Engineer: The target is a transposase IS200-like domain-containing protein from Campylobacterota, possibly just one domain of it: MPRRPRIEIAGYYYIINRGVDKMNIFRHPDDYEYFEELMCFYMKSYEITLHNYCLMSNHYHLLIETSTGNLSTFMRQLNMNYAIYYNKKYKRTGHLWQGRLGRIHVENRKEFISNRRNWNW

The starting binder is a nanobody, numbered sequentially along the chain: EVQLVESGGGLVQAGGSLRLFCAASGFTLSGKFMAWLRQAPGKRREWVALIFYLDITVYADSVKDRFTISRDNAKNTVSLQMNSLKPEDTAIYFCARPSLKENDLWGQGTQVTVSS

Analyst: All the structures and outcomes we discuss are unverified predictions, computed rather than measured.

Engineer: The first step mutates the binder's phenylalanine 52 to leucine in CDR2, with proline 98 to tyrosine and serine 99 to arginine in CDR3. What happens?

Analyst: It ranks far lower, so the starting design stays the reference. There, Phe52 lies against target Tyr34, Glu37 and Phe41, Pro98 meets target Trp121, and Ser99 grazes target Cys40 and Lys44. The mutant cannot be placed reliably, so its contacts offer no explanation.

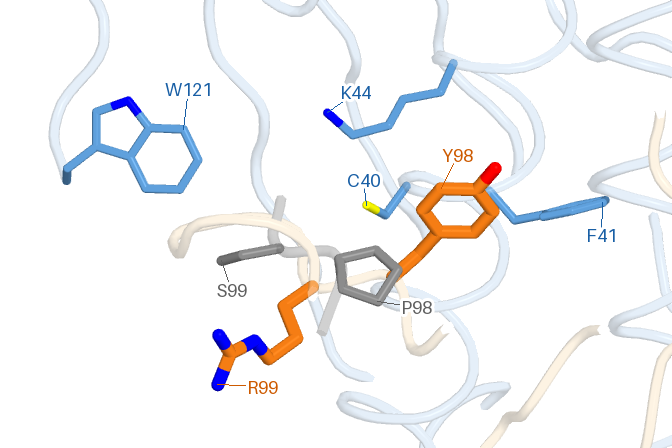
Proline 98 to tyrosine and serine 99 to arginine near target Cys40, Phe41, Lys44 and Trp121, with old side chains gray, new ones orange and target residues blue. Each close-up shows one of several predicted models, with close polar atoms joined by dashes; the text follows the consensus of the predictions, so the two can differ.

Engineer: What about leucine 54 to tyrosine, alone, in CDR2?

Analyst: Predicted affinity falls. Leu54 rests on target Tyr85. The tyrosine keeps that contact and adds hydrogen bonds to target Asp30 and Lys89, so the contacts don't account for the decline.

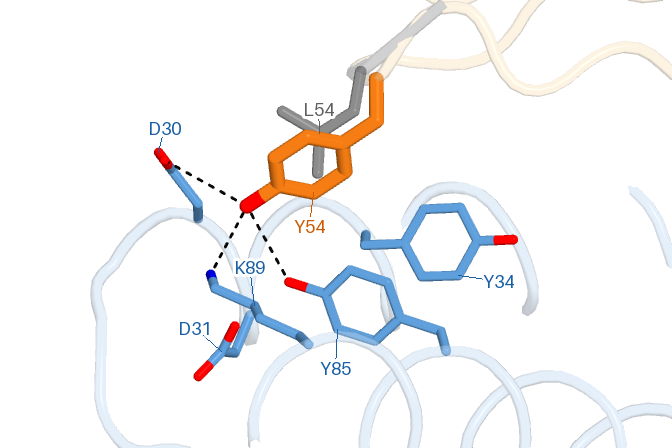
Leucine 54 to tyrosine, with target Asp30, Tyr34, Tyr85 and Lys89.

Engineer: And tyrosine 53 to serine with valine 58 to isoleucine, both in CDR2?

Analyst: That ranks higher and becomes the reference. Ser53 gives up the tyrosine's hydrogen bond to target Asp30, but keeps the contact with target Glu33 and the backbone bond to target Glu37, adding another hydrogen bond to that glutamate. Ile58 reaches target Phe41, where valine had no lasting contact, and binder Leu54 now meets target Tyr34. Either mutation could be responsible.

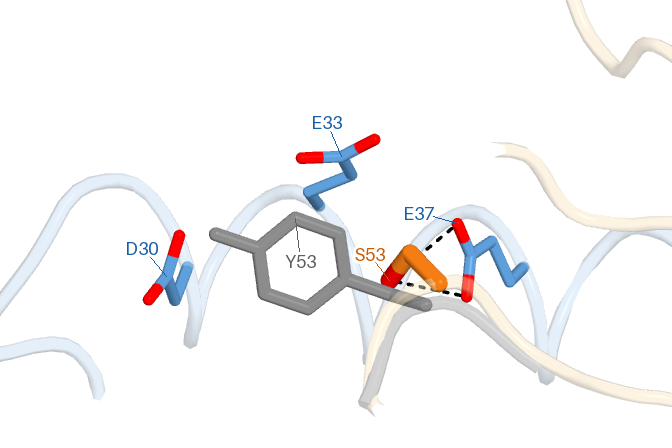
Tyrosine 53 to serine, with target Asp30, Glu33 and Glu37.

Engineer: From there, how does phenylalanine 52 to leucine do with lysine 101 to arginine in CDR3?

Analyst: It is a much poorer predicted binder. Leu52 retains target Tyr34 but loses Glu37 and Phe41. Arg101 preserves the lysine's salt bridge to target Glu36 and hydrogen-bonds to target Tyr53. I suspect the uncompensated loss at 52, though the pair isn't separated.

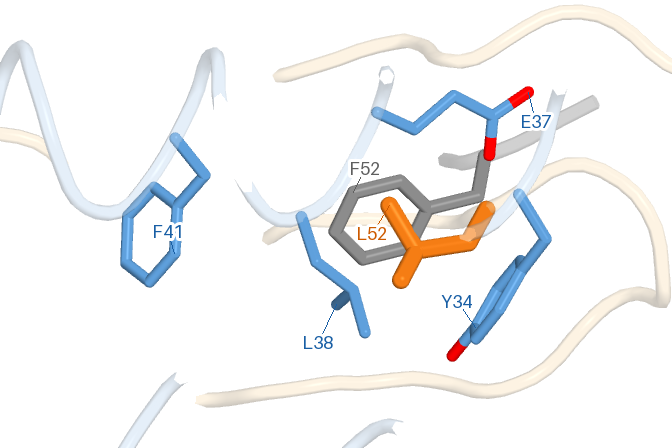
Phenylalanine 52 to leucine, with target Tyr34, Glu37, Leu38 and Phe41.

Engineer: Suppose we take serine 53 to alanine, serine 99 to asparagine and leucine 100 to phenylalanine in CDR3.

Analyst: The result ranks worse. Ala53 touches target Tyr34 but loses the hydrogen bonds to target Glu37, while the backbone bond at 99 moves from target Arg116 to Trp119. Phe100 keeps the leucine's neighbors, target Glu36, Met39, Cys40, Leu50 and Tyr53, and adds Trp119. Binder Arg44 also loses its salt bridge to target Glu47. The lost polar contacts may outweigh the added packing.

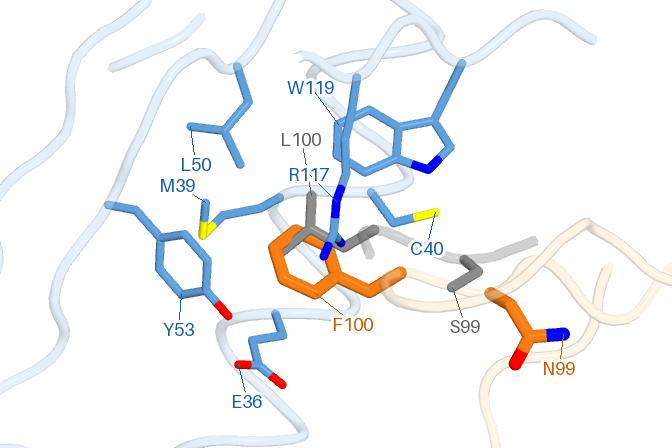
Leucine 100 to phenylalanine and serine 99 to asparagine, with target Met39, Cys40, Tyr53 and Trp119.

Engineer: Next is phenylalanine 52 to leucine, with proline 98 to arginine and aspartate 104 to phenylalanine in CDR3.

Analyst: Predicted affinity drops sharply, and no dependable binding arrangement emerges. Phenylalanine cannot reproduce the salt bridge from Asp104 to target Lys44, and arginine brings a charge where Pro98 met target Trp121. Every design with Leu52 so far ranks far lower, though it never comes alone.

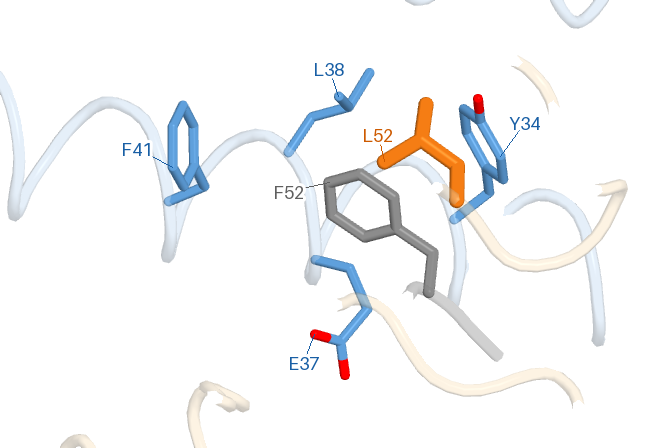
Phenylalanine 52 to leucine, beside target Tyr34, Glu37, Leu38 and Phe41.

Engineer: How about phenylalanine 52 to threonine, proline 98 to isoleucine and leucine 100 to phenylalanine?

Analyst: This combination is superior by the score and is our new reference. The binder shifts on the target. Thr52 loses target Glu37 and Phe41, as leucine did, but hydrogen-bonds to target Tyr34. Ile98 covers target Phe41 as well as Trp121, perhaps making up that loss. Phe100 leaves target Leu50, gains packing against Arg117 and Trp119, and bonds to Glu37 through the backbone. Binder Phe33 picks up target Tyr34 and Leu38, and binder Ile56 reaches target Tyr85. The credit belongs to the set.

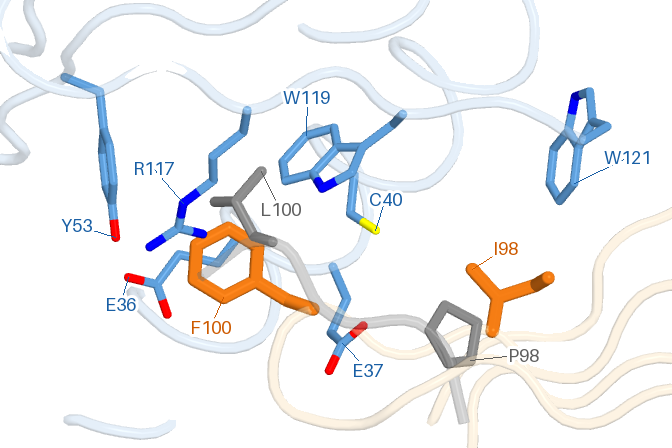
Leucine 100 to phenylalanine and proline 98 to isoleucine, with target Glu37, Cys40, Trp119 and Trp121.

Engineer: On that reference, what comes of leucine 50 to phenylalanine in CDR2, serine 99 to methionine and aspartate 104 to tyrosine?

Analyst: It ranks much worse. Phe50 adds target Leu38 to the existing Phe41 contact, and Met99 stays as peripheral as serine. Tyr104 still touches target Lys44 but cannot form the salt bridge, and binder Lys101 loses its own, which in this pose is to target Glu33. Losing those charge pairs plausibly contributes.

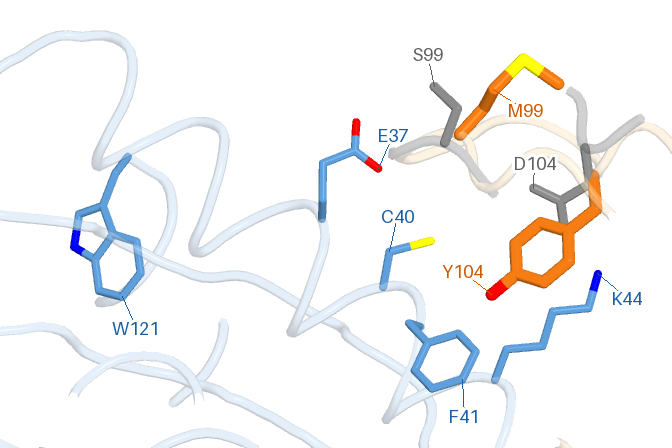
Aspartate 104 to tyrosine and serine 99 to methionine, with target Glu37, Cys40 and Lys44.

Engineer: And isoleucine 58 to threonine, isoleucine 98 to tyrosine and serine 99 to tyrosine?

Analyst: The ranking is essentially unchanged, and the reference stands. Thr58 stays against target Asn81 and gains a hydrogen bond to target Tyr42, while binder Trp47 gains one to target Tyr46. However, Tyr98 holds target Phe41 without Trp121, binder Phe100 loses target Tyr53, and Tyr99 only brushes the surface. Gains and losses seem to cancel.

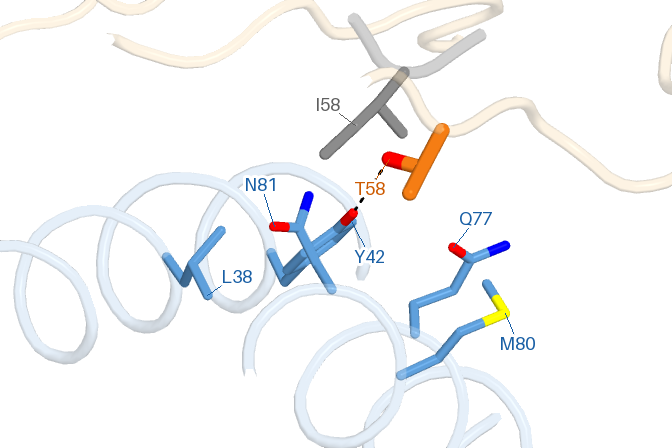
Isoleucine 58 to threonine, with target Tyr42, Gln77 and Asn81.

Engineer: What if alanine 35 goes to isoleucine in CDR1, with leucine 50 to phenylalanine and serine 99 to glycine?

Analyst: That is far inferior by the score. Ile35 reaches target Phe41 and Trp121, where alanine only skimmed Phe41. Phe50 stays on that same ring, and Gly99 remains marginal. Binder Lys101 again loses target Glu33. The larger side chains may crowd the space around Phe41, and glycine may loosen the loop.

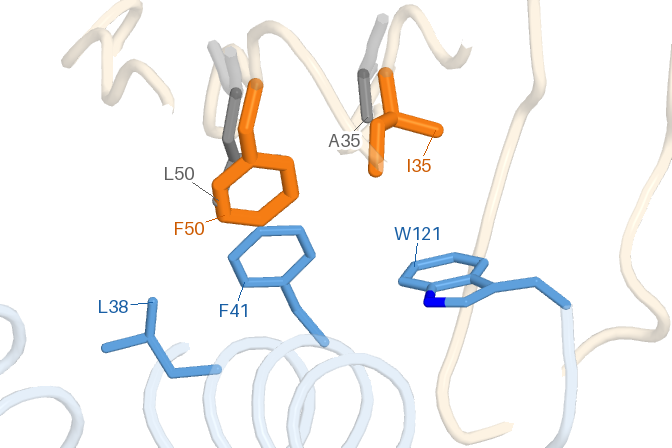
Leucine 50 to phenylalanine and alanine 35 to isoleucine, with target Leu38, Phe41 and Trp121.

Engineer: Then serine 53 to isoleucine, isoleucine 56 to aspartate in CDR2, and phenylalanine 100 to threonine?

Analyst: Predicted affinity falls steeply. Thr100 hydrogen-bonds to target Glu37 and still touches Cys40, but abandons Glu36, Met39, Tyr53, Arg117 and Trp119. Asp56 trades packing against target Tyr85 and Lys88 for a salt bridge to that lysine. Ile53 leans on target Tyr34, which serine hardly reached, while binder Thr52 loses its hydrogen bond there. The new polar contacts probably cannot repay so much lost hydrophobic burial.

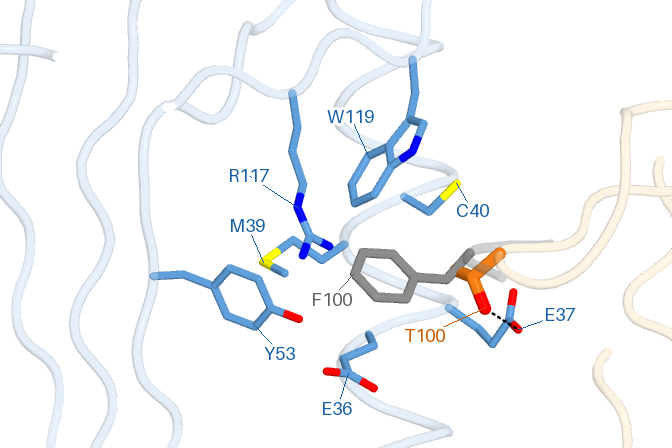
Phenylalanine 100 to threonine, with target Glu37, Met39, Cys40, Tyr53 and Trp119.

Engineer: What does leucine 50 to phenylalanine do by itself?

Analyst: It ranks lower. Both side chains contact target Phe41, so the contacts don't show why. Leucine may simply fit the space better than a rigid ring. This mutation could therefore explain part of the decline in the earlier combinations containing it.

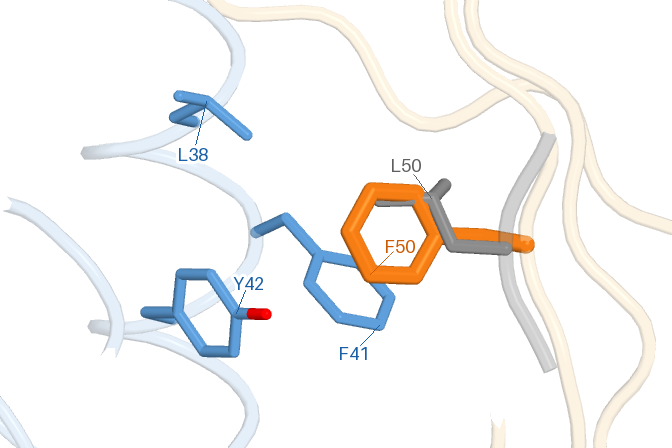
Leucine 50 to phenylalanine, with target Leu38, Phe41 and Tyr42.

Engineer: Consider phenylalanine 33 to tyrosine in CDR1, isoleucine 58 to glutamine and isoleucine 98 to tryptophan.

Analyst: They make a poorer predicted binder. Gln58 gains hydrogen bonds to target Tyr42, Gln77 and Asn81. But Tyr33 loses target Leu38, Trp98 swaps target Trp121 for Lys44, and binder Phe100 loses target Tyr53. The changes around 98 resemble those in the neutral step with tyrosine there, so the hydroxyl at 33, near a hydrophobic leucine, is one possible extra cost.

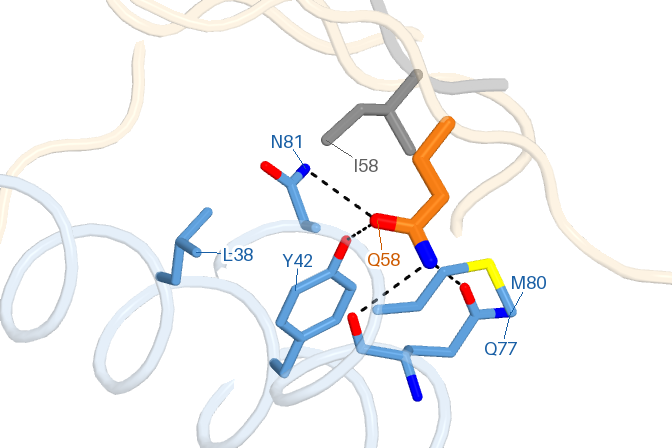
Isoleucine 58 to glutamine, with target Tyr42, Gln77 and Asn81.

Engineer: How do isoleucine 56 to arginine, serine 99 to glycine and phenylalanine 100 to tryptophan fare?

Analyst: The design is inferior by the score. Arg56 leaves target Tyr85 and Lys88 for Ile84 and a hydrogen bond to Asn81. Trp100 reaches target Leu50 but loses Arg117, Trp119 and the backbone bond to Glu37, while Gly99 changes little. Either the charge at 56 or the larger ring at 100 could be a poorer fit.

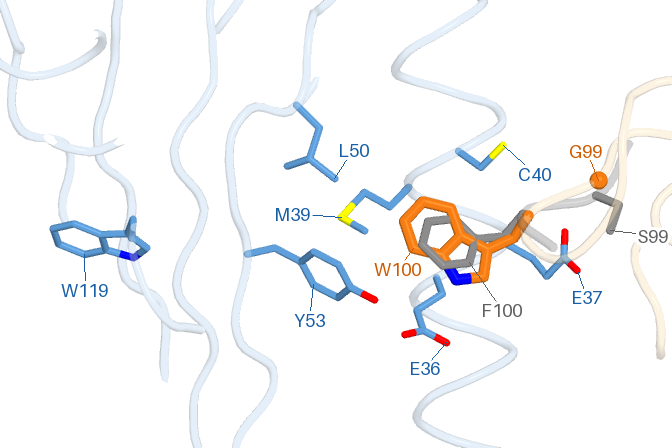
Phenylalanine 100 to tryptophan and serine 99 to glycine, with target Glu37, Leu50, Tyr53 and Trp119.

Engineer: What about leucine 54 to tyrosine on the current reference?

Analyst: Predicted affinity rises, and this becomes the reference. Where leucine touched only target Tyr85, the ring lies against Tyr34, Tyr85, Lys88 and Lys89, an aromatic and aliphatic surface that suits it. On the starting design, the same mutation reached toward target Asp30 and ranked lower. Its value apparently depends on the intervening mutations and shifted pose.

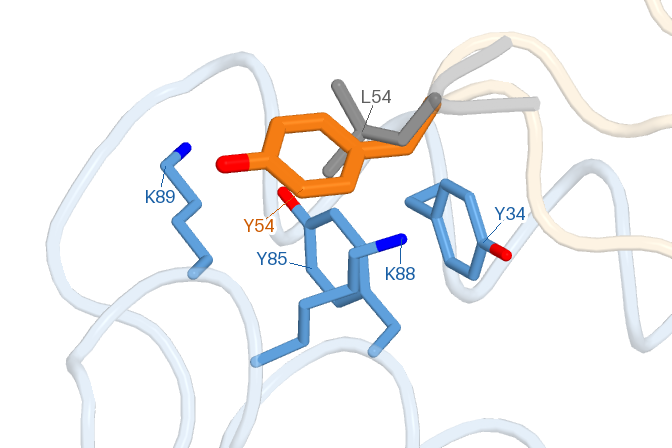
Leucine 54 to tyrosine, with target Tyr34, Tyr85, Lys88 and Lys89.

Engineer: And lysine 101 to leucine?

Analyst: It ranks about level, so we keep the lysine. The salt bridge to target Glu33 disappears, and leucine finds no stable partner. That bridge seems to add little here, which weakens it as an explanation for the earlier declines.

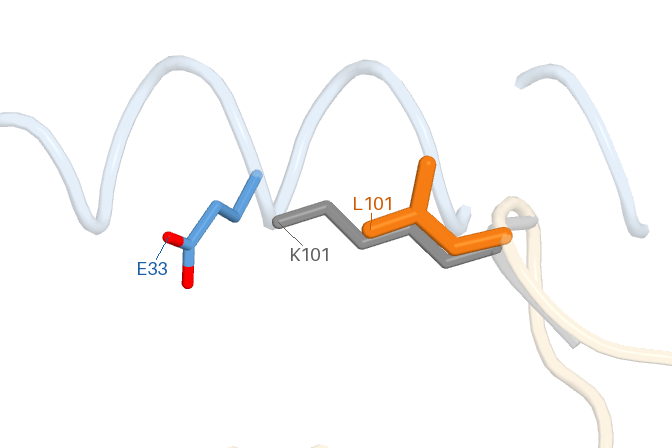
Lysine 101 to leucine, with target Glu33.

Engineer: What about leucine 50 to phenylalanine, isoleucine 58 to tyrosine and isoleucine 98 to leucine?

Analyst: That ranks worse. Phe50 adds target Leu38 and Tyr42, and Tyr58 hydrogen-bonds to target Asn81 and touches Ile84. Leu98 keeps target Phe41 but loses Trp121. That loss may matter, although Phe50 was already unfavorable alone.

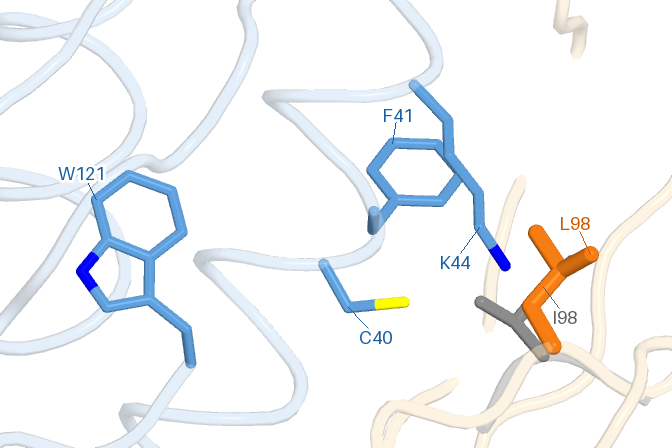
Isoleucine 98 to leucine, with target Cys40, Phe41, Lys44 and Trp121.

Engineer: Which design is best overall?

Analyst: The current reference, which ranks far higher than the start and has a confidently predicted interface. It carries Thr52, Ser53, Tyr54, Ile58, Ile98 and Phe100: EVQLVESGGGLVQAGGSLRLFCAASGFTLSGKFMAWLRQAPGKRREWVALITSYDITIYADSVKDRFTISRDNAKNTVSLQMNSLKPEDTAIYFCARISFKENDLWGQGTQVTVSS

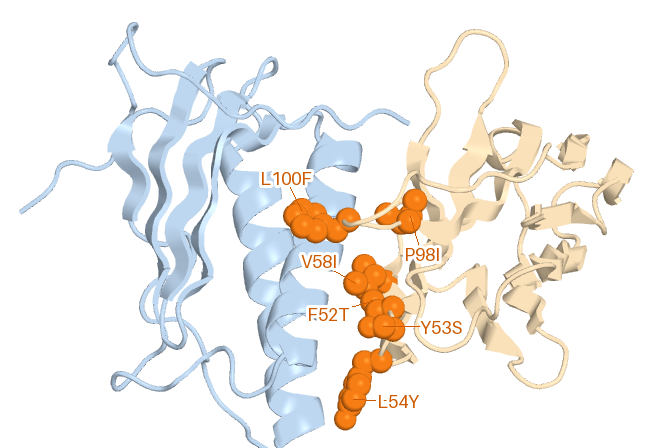
The final complex, with the target pale blue, the binder pale orange and side chains that differ from the start as orange spheres.

Engineer: So what does this target want from a binder?

Analyst: The predictions favor well-fitted hydrophobic coverage of its helices. Target Phe41 is covered by binder Trp47, Leu50 and Ile98, and target Trp121 by binder Leu37, Ile98 and Trp106. Binder Phe33 meets target Tyr34 and Leu38, while binder Phe100 sits among target Met39, Cys40, Tyr53 and Trp119.

In CDR2, they favor a small hydrogen-bonding threonine at 52 beside target Tyr34, serine at 53 and, in this pose, tyrosine at 54. Isoleucines at 56 and 58 lie against the helix bearing target Asn81 and Tyr85. Binder Asp104 pairs with target Lys44, whereas the charge at binder 101 looks dispensable.

They disfavor phenylalanine at binder position 50 most clearly. Leucine at 52, a charge at 56, threonine or tryptophan at 100 and an aromatic at 104 also look best avoided, though these appear only in combinations. Extra hydrogen bonds alone are no guarantee of higher predicted affinity.